The target is TATA-box binding protein from Pentapetalae.

Target sequence: MPRILNTYSLMRFQRFAAVIMRIRDPKTTALIFASGKMVCTGAKSEQQSKLAARKYARIIQKLGFPAKFKDFKIQNIVGSCDVKFPIRLEGLAYAHGAFSSYEPELFPGLIYRMKQPKIVLLIFVSGKIVLTGAKVRDETYAAFENIYPVLNEFRKVQQ

Starting binder sequence: PPEIEIFPTARVGEMGEEDARLIIIASLFSGGREAFREERPELSDEELDARFLAFLARALARQ

Here is the predicted structure of the unmutated complex.
């Protein structure tokens, strides 16, 4: 059992299944797949990511599953920011339909798949933005510079 | 422009291009989930995770 953490085993939507595990120190989330592979996110540094991954591997081992801390690698970097204004996601999705996935009945955010640079963005009505898939910081910054005019165009204006 | 906070996503175990979608989905679970929590504070952790994963899996199925 994970220590004091909610552990979920999500049945597959289509062919996706993972156990979601969280620890408080370092505060992180891990997705653990049926293959035994793991992705750890939310740490503030590579050192903390490695520490967290070791803790997850030990928890899984104590549960009796074959897990080992092997082939650890920083896979990509994630950017997070808040543009401080609300965004009309429905309008953005309509205008940029080829890049956008937006299902507000299921989830209140929009997935934007930018091609140059190749970055996936998650955009919320609140103006909170997550950018992932970058190998270097410059890609994250470039993606933000590319999306910012779009966000501003679809800014939700209050009285 | 606003300040962008940068943080890593790490993997354990050998992963190739066939795992790229899973890595992207996982990488969104820290920042994106926190923002979702703020939008829907009434949802339980289980409901929030289920909706988020379902949406991401569907939205990113086509690469």
């Amino acid at each position: 059992m994970p220590r004091i953490l909610n552990t979920y085993s999500l049945m597959r939507f289509q062919r996706f299944a993972a156990v979601i595990m969280r620890i408080r120190d370092p505060k992180t989330t891990a997705l653990i797949f049926a293959s035994g592979k793991m992705v750890c996110t939310g740490a503030k540094s590579e050192q903390q990511s490695k520490l967290a991954a070791r803790k997850y591997a030990r928890i899984i081992q104590k549960l009796g599953f074959p897990a080992k801390f092997k082939d650890f690698k920083i896979q990509n970097i994630v950017g997070s920011c808040d543009v401080k204004f609300p965004i009309r996601l429905e309008g953005l999705a309509y205008a940029h339909g080829a890049f956008s996935s937006y299902e507000p009945e299921l989830f209140p955010g929009l997935i934007y798949r930018m091609k140059q640079p190749k970055i996936v963005l998650l955009i919320f009505v609140s103006g909170k933005i997550v950018l992932t898939g970058a190998k270097v910081r410059d890609e994250t910054y470039a993606a933000f510079e590319n999306i910012y005019p779009v966000l501003n165009e679809f800014r939700k204006v209050q009285q | 422009p606003p300040e962008i906070e940068i943080f890593p996503t790490a993997r354990v175990g050998e992963m190739g291009e066939e795992d790229a979608r899973l890595i992207i989905i996982a990488s969104l679970f820290s920042g994106g989930r926190e923002a979702f929590r703020e939008e829907r504070p009434e949802l339980s952790d289980e409901e929030l995770d289920a909706r988020f994963l379902a949406f991401l899996a569907r939205a990113l199925a086509r690469q």

Every structure and binding change here is a computational prediction, not a measurement.

With the starting binder as the template to beat, is a design with E18->Y, F29->Y and F36->M worth pursuing? No, it is predicted to bind worse. All three lie in the binder's first helix. Y18 gains contact with target F16, and Y29 trades packing against target L31 for a hydrogen bond to R22. M36 keeps target F107 and F124 but loses P108. The lost nonpolar contact may outweigh the gains.

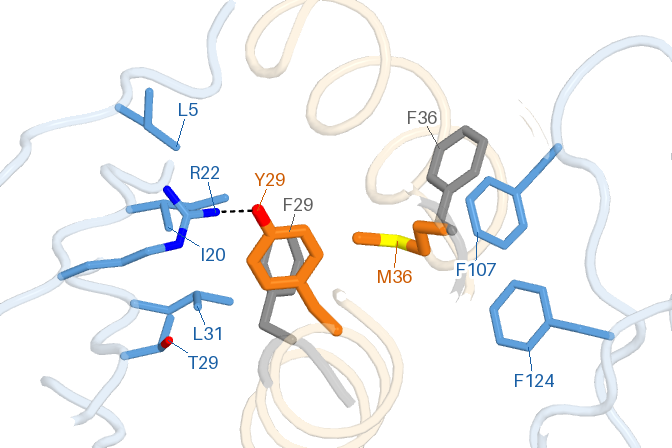
F29->Y and F36->M near target R22, L31, F107 and F124, with old side chains gray, new ones orange and target residues blue. Dashes in these pictures mark polar contacts in a single prediction; the discussion ignores those that don't recur across predictions.

What is the expected affinity change for I4->L, A54->L and L56->Y? A large decrease. In the binder's opening loop, L4 gives up target C81 and F144 for S80 and T140, so leucine may fit this patch less well. In the second helix, L54 adds target L106 and Y56 stays against I111.

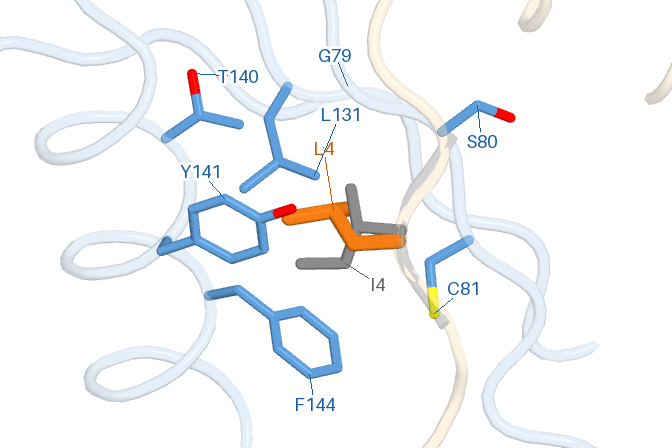
I4->L beside target C81, T140, Y141 and F144.

Is the predicted effect of A10->D with A59->V enhancing, neutral or detrimental? Strongly detrimental. On the binder's strand, D10 keeps the backbone bond to target C40 but leaves F72 for S49 and I74. Despite a hydrogen bond to S49, a charge is probably costly in this partly nonpolar spot. V59, in the second helix, adds contact with target S101.

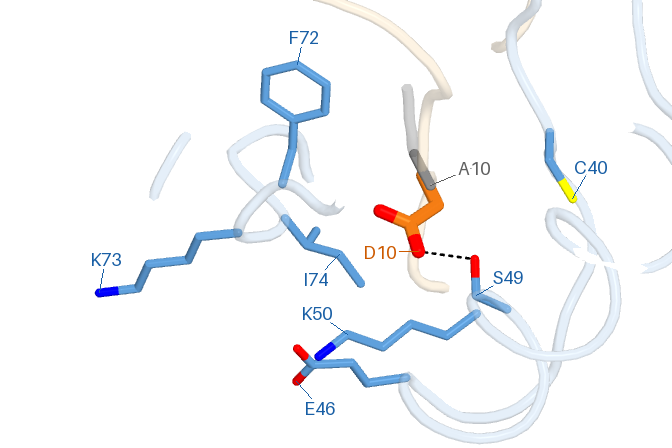
A10->D among target C40, S49, F72 and I74.

If I introduce F7->Y, T9->Y and A35->G, does predicted binding go down? Yes, it drops. Binder strand positions 7 and 9 lose their backbone bonds to target V78, Q75 and N76, perhaps because a ring at 9 is too bulky for the pairing. In the first helix, G35 lacks the methyl group that rested against target F124 and K128.

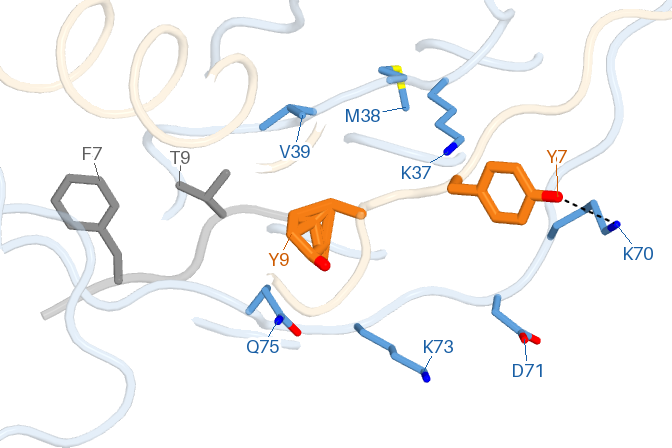
T9->Y and F7->Y near target V39, K73 and Q75, with the old binder laid onto the new pose.

Is the design with I6->E and L22->I worth pursuing? Yes, it is predicted to bind better, and it becomes the template. On the binder's strand, E6 still lies against target I77 and R137 and now forms a salt bridge with the arginine. I22, in the first helix, keeps leucine's contacts with target F16 and F33. The charge pair is the likelier explanation, though neither replacement is tested alone.

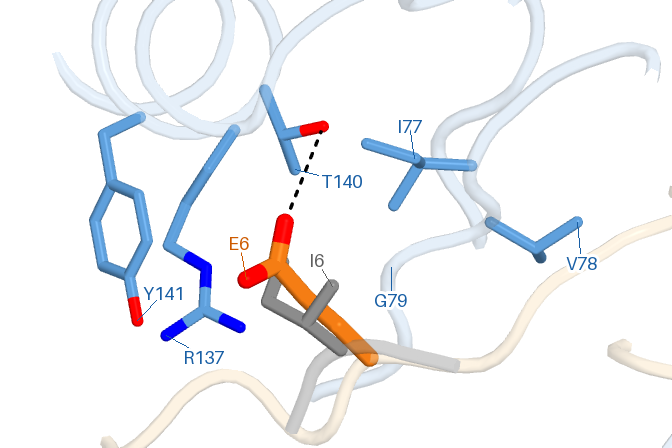
I6->E beside target I77, R137 and T140.

How is affinity expected to change with E34->R and A57->E? Hardly at all, so the template stays. Binder position 34, in the first helix, has no lasting target contact with either charge. E57 reaches from the second helix to target F13 and F16, without evident benefit.

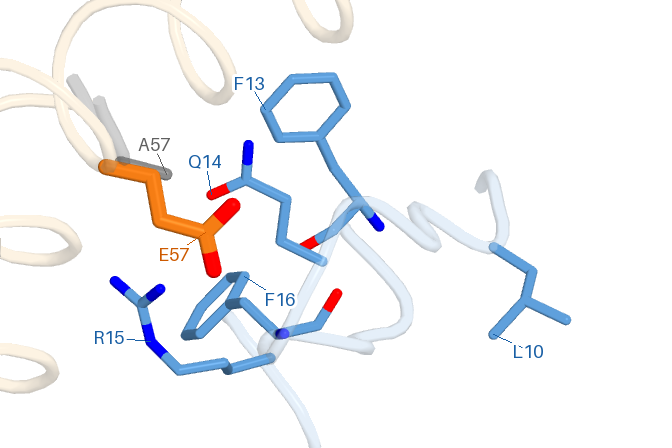
A57->E near target F13, R15 and F16.

How would you classify the modelled effect of P2->F, E14->D and L53->F? As strongly detrimental. In the binder's opening loop, F2 retains target F144 but loses proline's contacts with C81 and V83. F53, in the second helix, shifts from target I20 to M11, while loop residue D14 preserves a backbone hydrogen bond with target K37. The larger rings may not fit where the smaller side chains do.

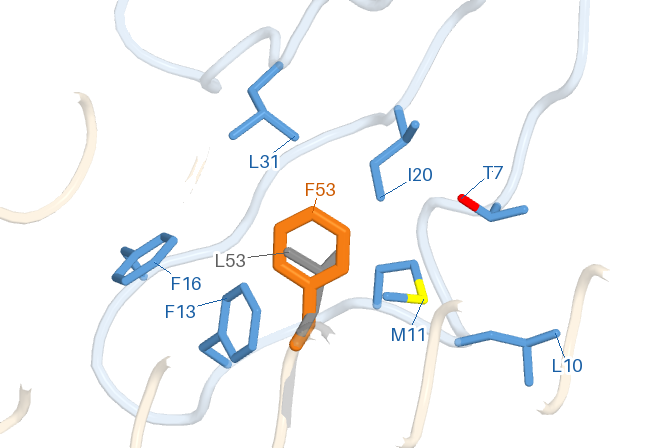
L53->F near target M11, F13 and I20.

If I make E5->Q and F36->M, does predicted binding fall? Yes, it does. Binder strand residue Q5 keeps its backbone bond to target S80 but, being neutral, loses the salt bridge to K44. M36 now touches only target F107, leaving P108 and F124. A flexible methionine seems to cover this patch less well than a ring.

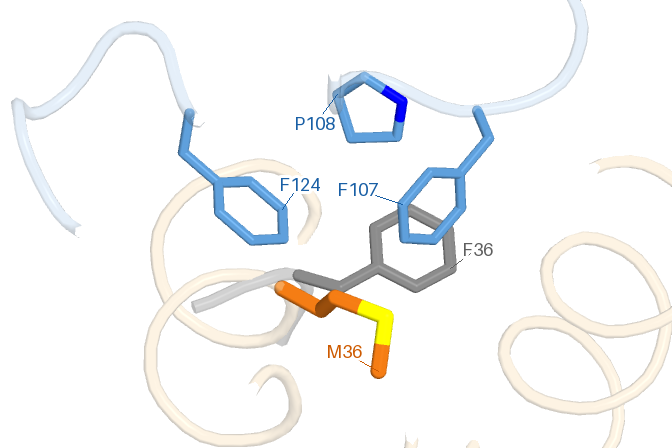
F36->M beside target F107, P108 and F124.

Are I23->L, I24->W and A26->Q worth pursuing together? No, predicted binding is far worse. In the binder's first helix, L23 keeps target V39 and Q75, while W24 keeps V120 but loses T132. Q26 puts a longer, polar side chain against target L31 and V39. Crowding against the target's sheet is a plausible cause.

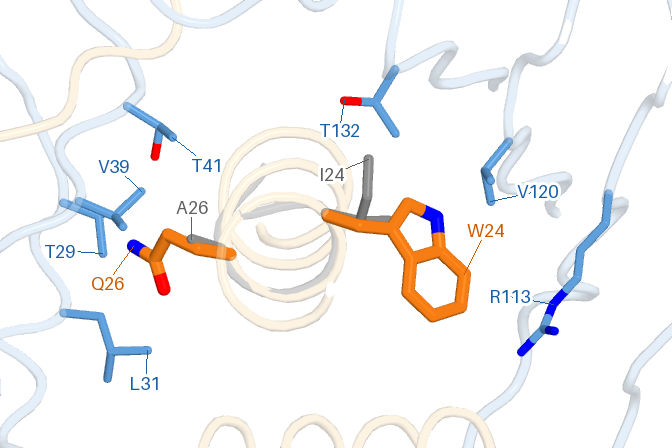
A26->Q and I24->W near target L31, V39, V120 and T132.

What is the expected affinity change for T9->V, F36->Y and A57->E? An increase, and all three replacements enter the template. Binder V9 has threonine's shape without its hydroxyl. It gives up a side-chain hydrogen bond to target N76, keeps the backbone pairing, and nestles against T41, N76, I77 and V78. Y36 preserves the ring contacts with target F107, P108 and F124, and E57 touches target F16. Better packing at 9 may explain the gain, but its share is not isolated.

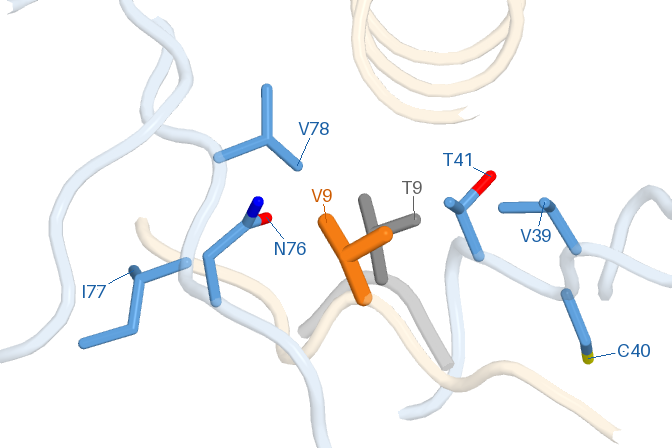
T9->V among target T41, N76, I77 and V78.

Is V9->S with S30->H predicted to be enhancing, neutral or detrimental? Strongly detrimental. Binder S9 holds the backbone pairing but loses valine's packing. In the first helix, H30 touches more of the target, trading serine's hydrogen bond to T41 for one to T29. That apparently cannot make up for the smaller side chain at 9, and the ring may itself crowd the site.

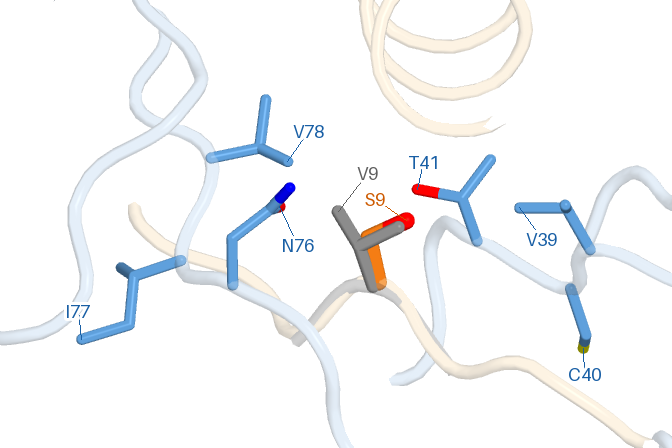
V9->S beside target T41, N76, I77 and V78.

So if I introduce V12->I and M15->V, does predicted binding go down? Yes, sharply. At the end of the binder's strand, I12 keeps target M38 and F69 and exchanges K70 for A53 and F72. In the following loop, V15 loses methionine's contacts with target K37 and V39, probably for lack of reach.

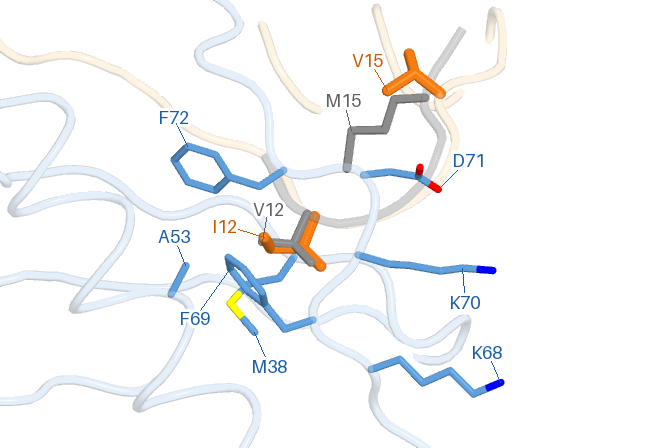
V12->I and M15->V, with target M38, A53, F69 and F72.

Is a design with G32->L, E38->M and R58->H worth pursuing? No, it is expected to bind far worse. Binder M38, in the first helix, loses the salt bridge to target K128, and H58, in the second, loses the one to target E103. New contacts from L32 to target F107 and from M38 to target S80 seem a poor exchange for these charge pairs.

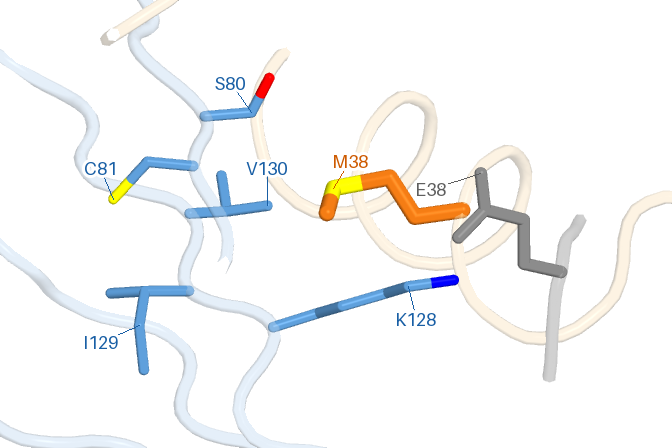
E38->M near target S80 and K128, with the old binder laid onto the new pose.

What should happen to predicted affinity with E3->A and D19->N? A large decrease. Binder loop position 3 only grazes target S80 and C81, before and after. In the first helix, N19 loses aspartate's salt bridge to target K37 and has no lasting contact left, which makes it the likelier cause.

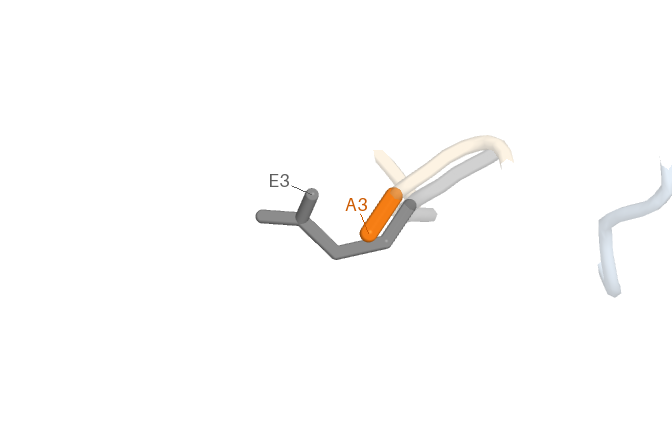
E3->A, with no target residue close enough to be drawn.

How would you classify the predicted effect of A50->R and F55->T? As strongly detrimental. In the binder's second helix, R50 newly reaches target M11 and F13, while T55 keeps target F107 but loses I111. Shrinking the ring and bringing a charge near nonpolar residues could both contribute.

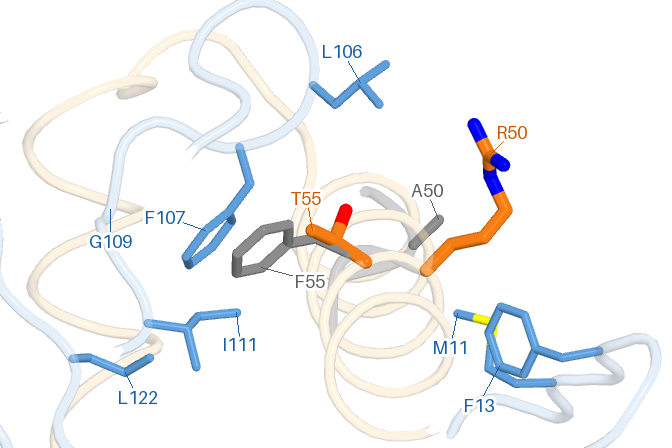
F55->T and A50->R near target M11, F13, F107 and I111.

If I introduce E39->Q and Q63->E, does predicted binding drop? No, it holds about steady, and the template is kept. Binder Q39, in the first helix, stays against target P108 but loses a hydrogen bond to the S126 backbone. The binder's terminal residue only brushes target R113 either way. These contacts appear to matter little.

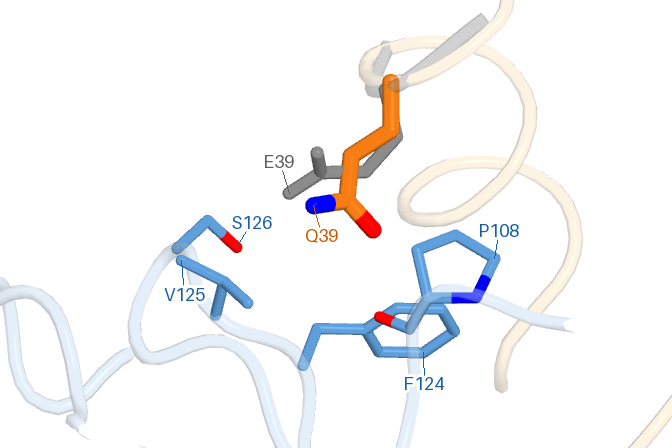
E39->Q beside target P108 and S126.

Is V9->L with L53->N worth pursuing? No, modelled binding is far worse. Binder L9 keeps the backbone pairing and adds packing on target V39 and Q75 while losing I77. Polar N53 nearly lets go of target I20. That loss may be responsible, or leucine may suit the strand less well than valine, which branches closer to the backbone.

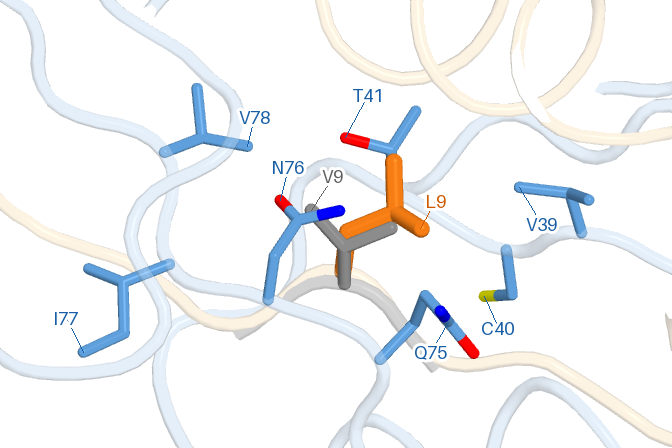
V9->L among target V39, T41, Q75 and I77.

What affinity change is expected for I25->V, A35->R and D45->V? A large decrease, which the contacts do not readily explain. In the binder's first helix, V25 still touches target F16, and R35 still touches target F124 and K128. Position 45, in the second helix, stays clear of the target. Repulsion between R35 and K128 is one possibility.

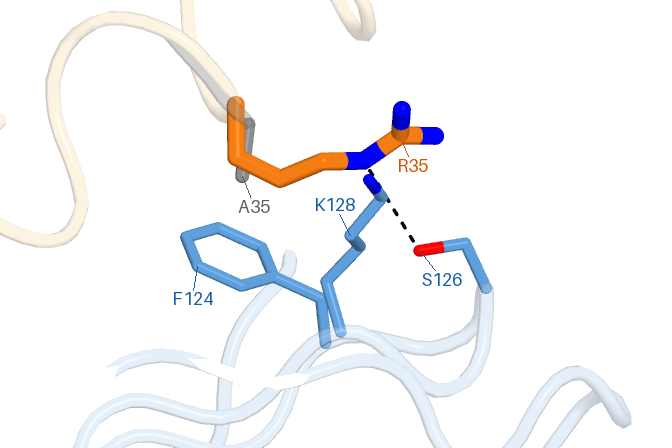
A35->R beside target F124, S126 and K128.

Are P8->I, A35->Q and E38->Q together predicted to be enhancing, neutral or detrimental? Roughly neutral, so the template stands. Binder strand residue I8, which has the backbone NH that proline lacks, adds backbone bonds with target G42 and A43. Q35 gains a hydrogen bond to target S126, while Q38 loses the salt bridge to target K128. Gains and losses may cancel.

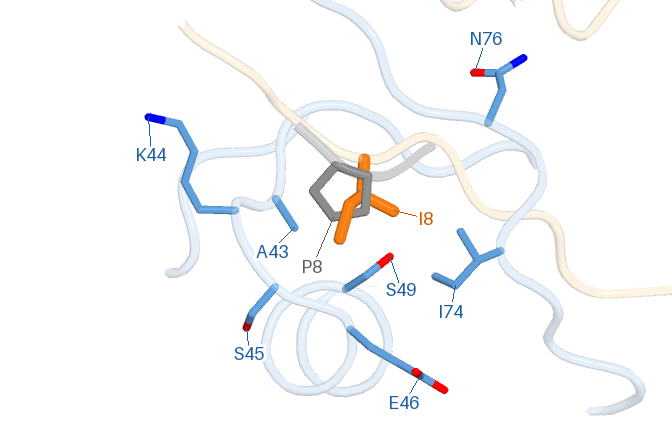
P8->I near target A43, S45 and I74.

The best design overall carries I6->E, T9->V, L22->I, F36->Y and A57->E. It is predicted to bind far better than the starting binder, and its interface is modelled with confidence.

Final sequence: PPEIEEFPVARVGEMGEEDARIIIIASLFSGGREAYREERPELSDEELDARFLAFLERALARQ

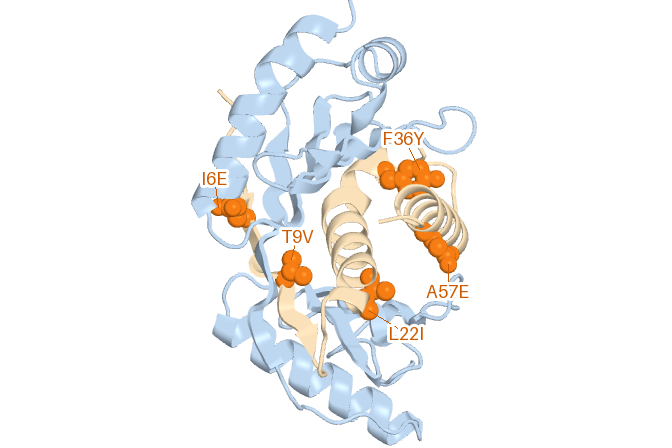
The final complex, with the target pale blue, the binder pale orange and side chains that differ from the start as orange spheres.

What does this target want from a binder? Because replacements come in groups, each preference is an inference. The predictions favor a binder strand, positions 5 to 12, paired backbone to backbone with the target. It does best with glutamate at 6 facing target R137, valine at 9 against target T41, I77 and V78, and a small nonpolar residue at 10 beside target F72.

Elsewhere they favor aromatic rings at binder positions 36 and 55 around target F107, with nonpolar contact from binder P2, I4, M15 and L53. Acidic binder residue 19 pairs with target K37, and basic residue 58 with target E103. Position 38 pairs with target K128, though one design loses that bridge at no net cost, and positions 34, 39 and 63 look tolerant. The predictions argue against tyrosine, serine or leucine at 9, a charge at 10, bulk at 24 and 26, and trading established packing or charge pairs merely to touch more of the target.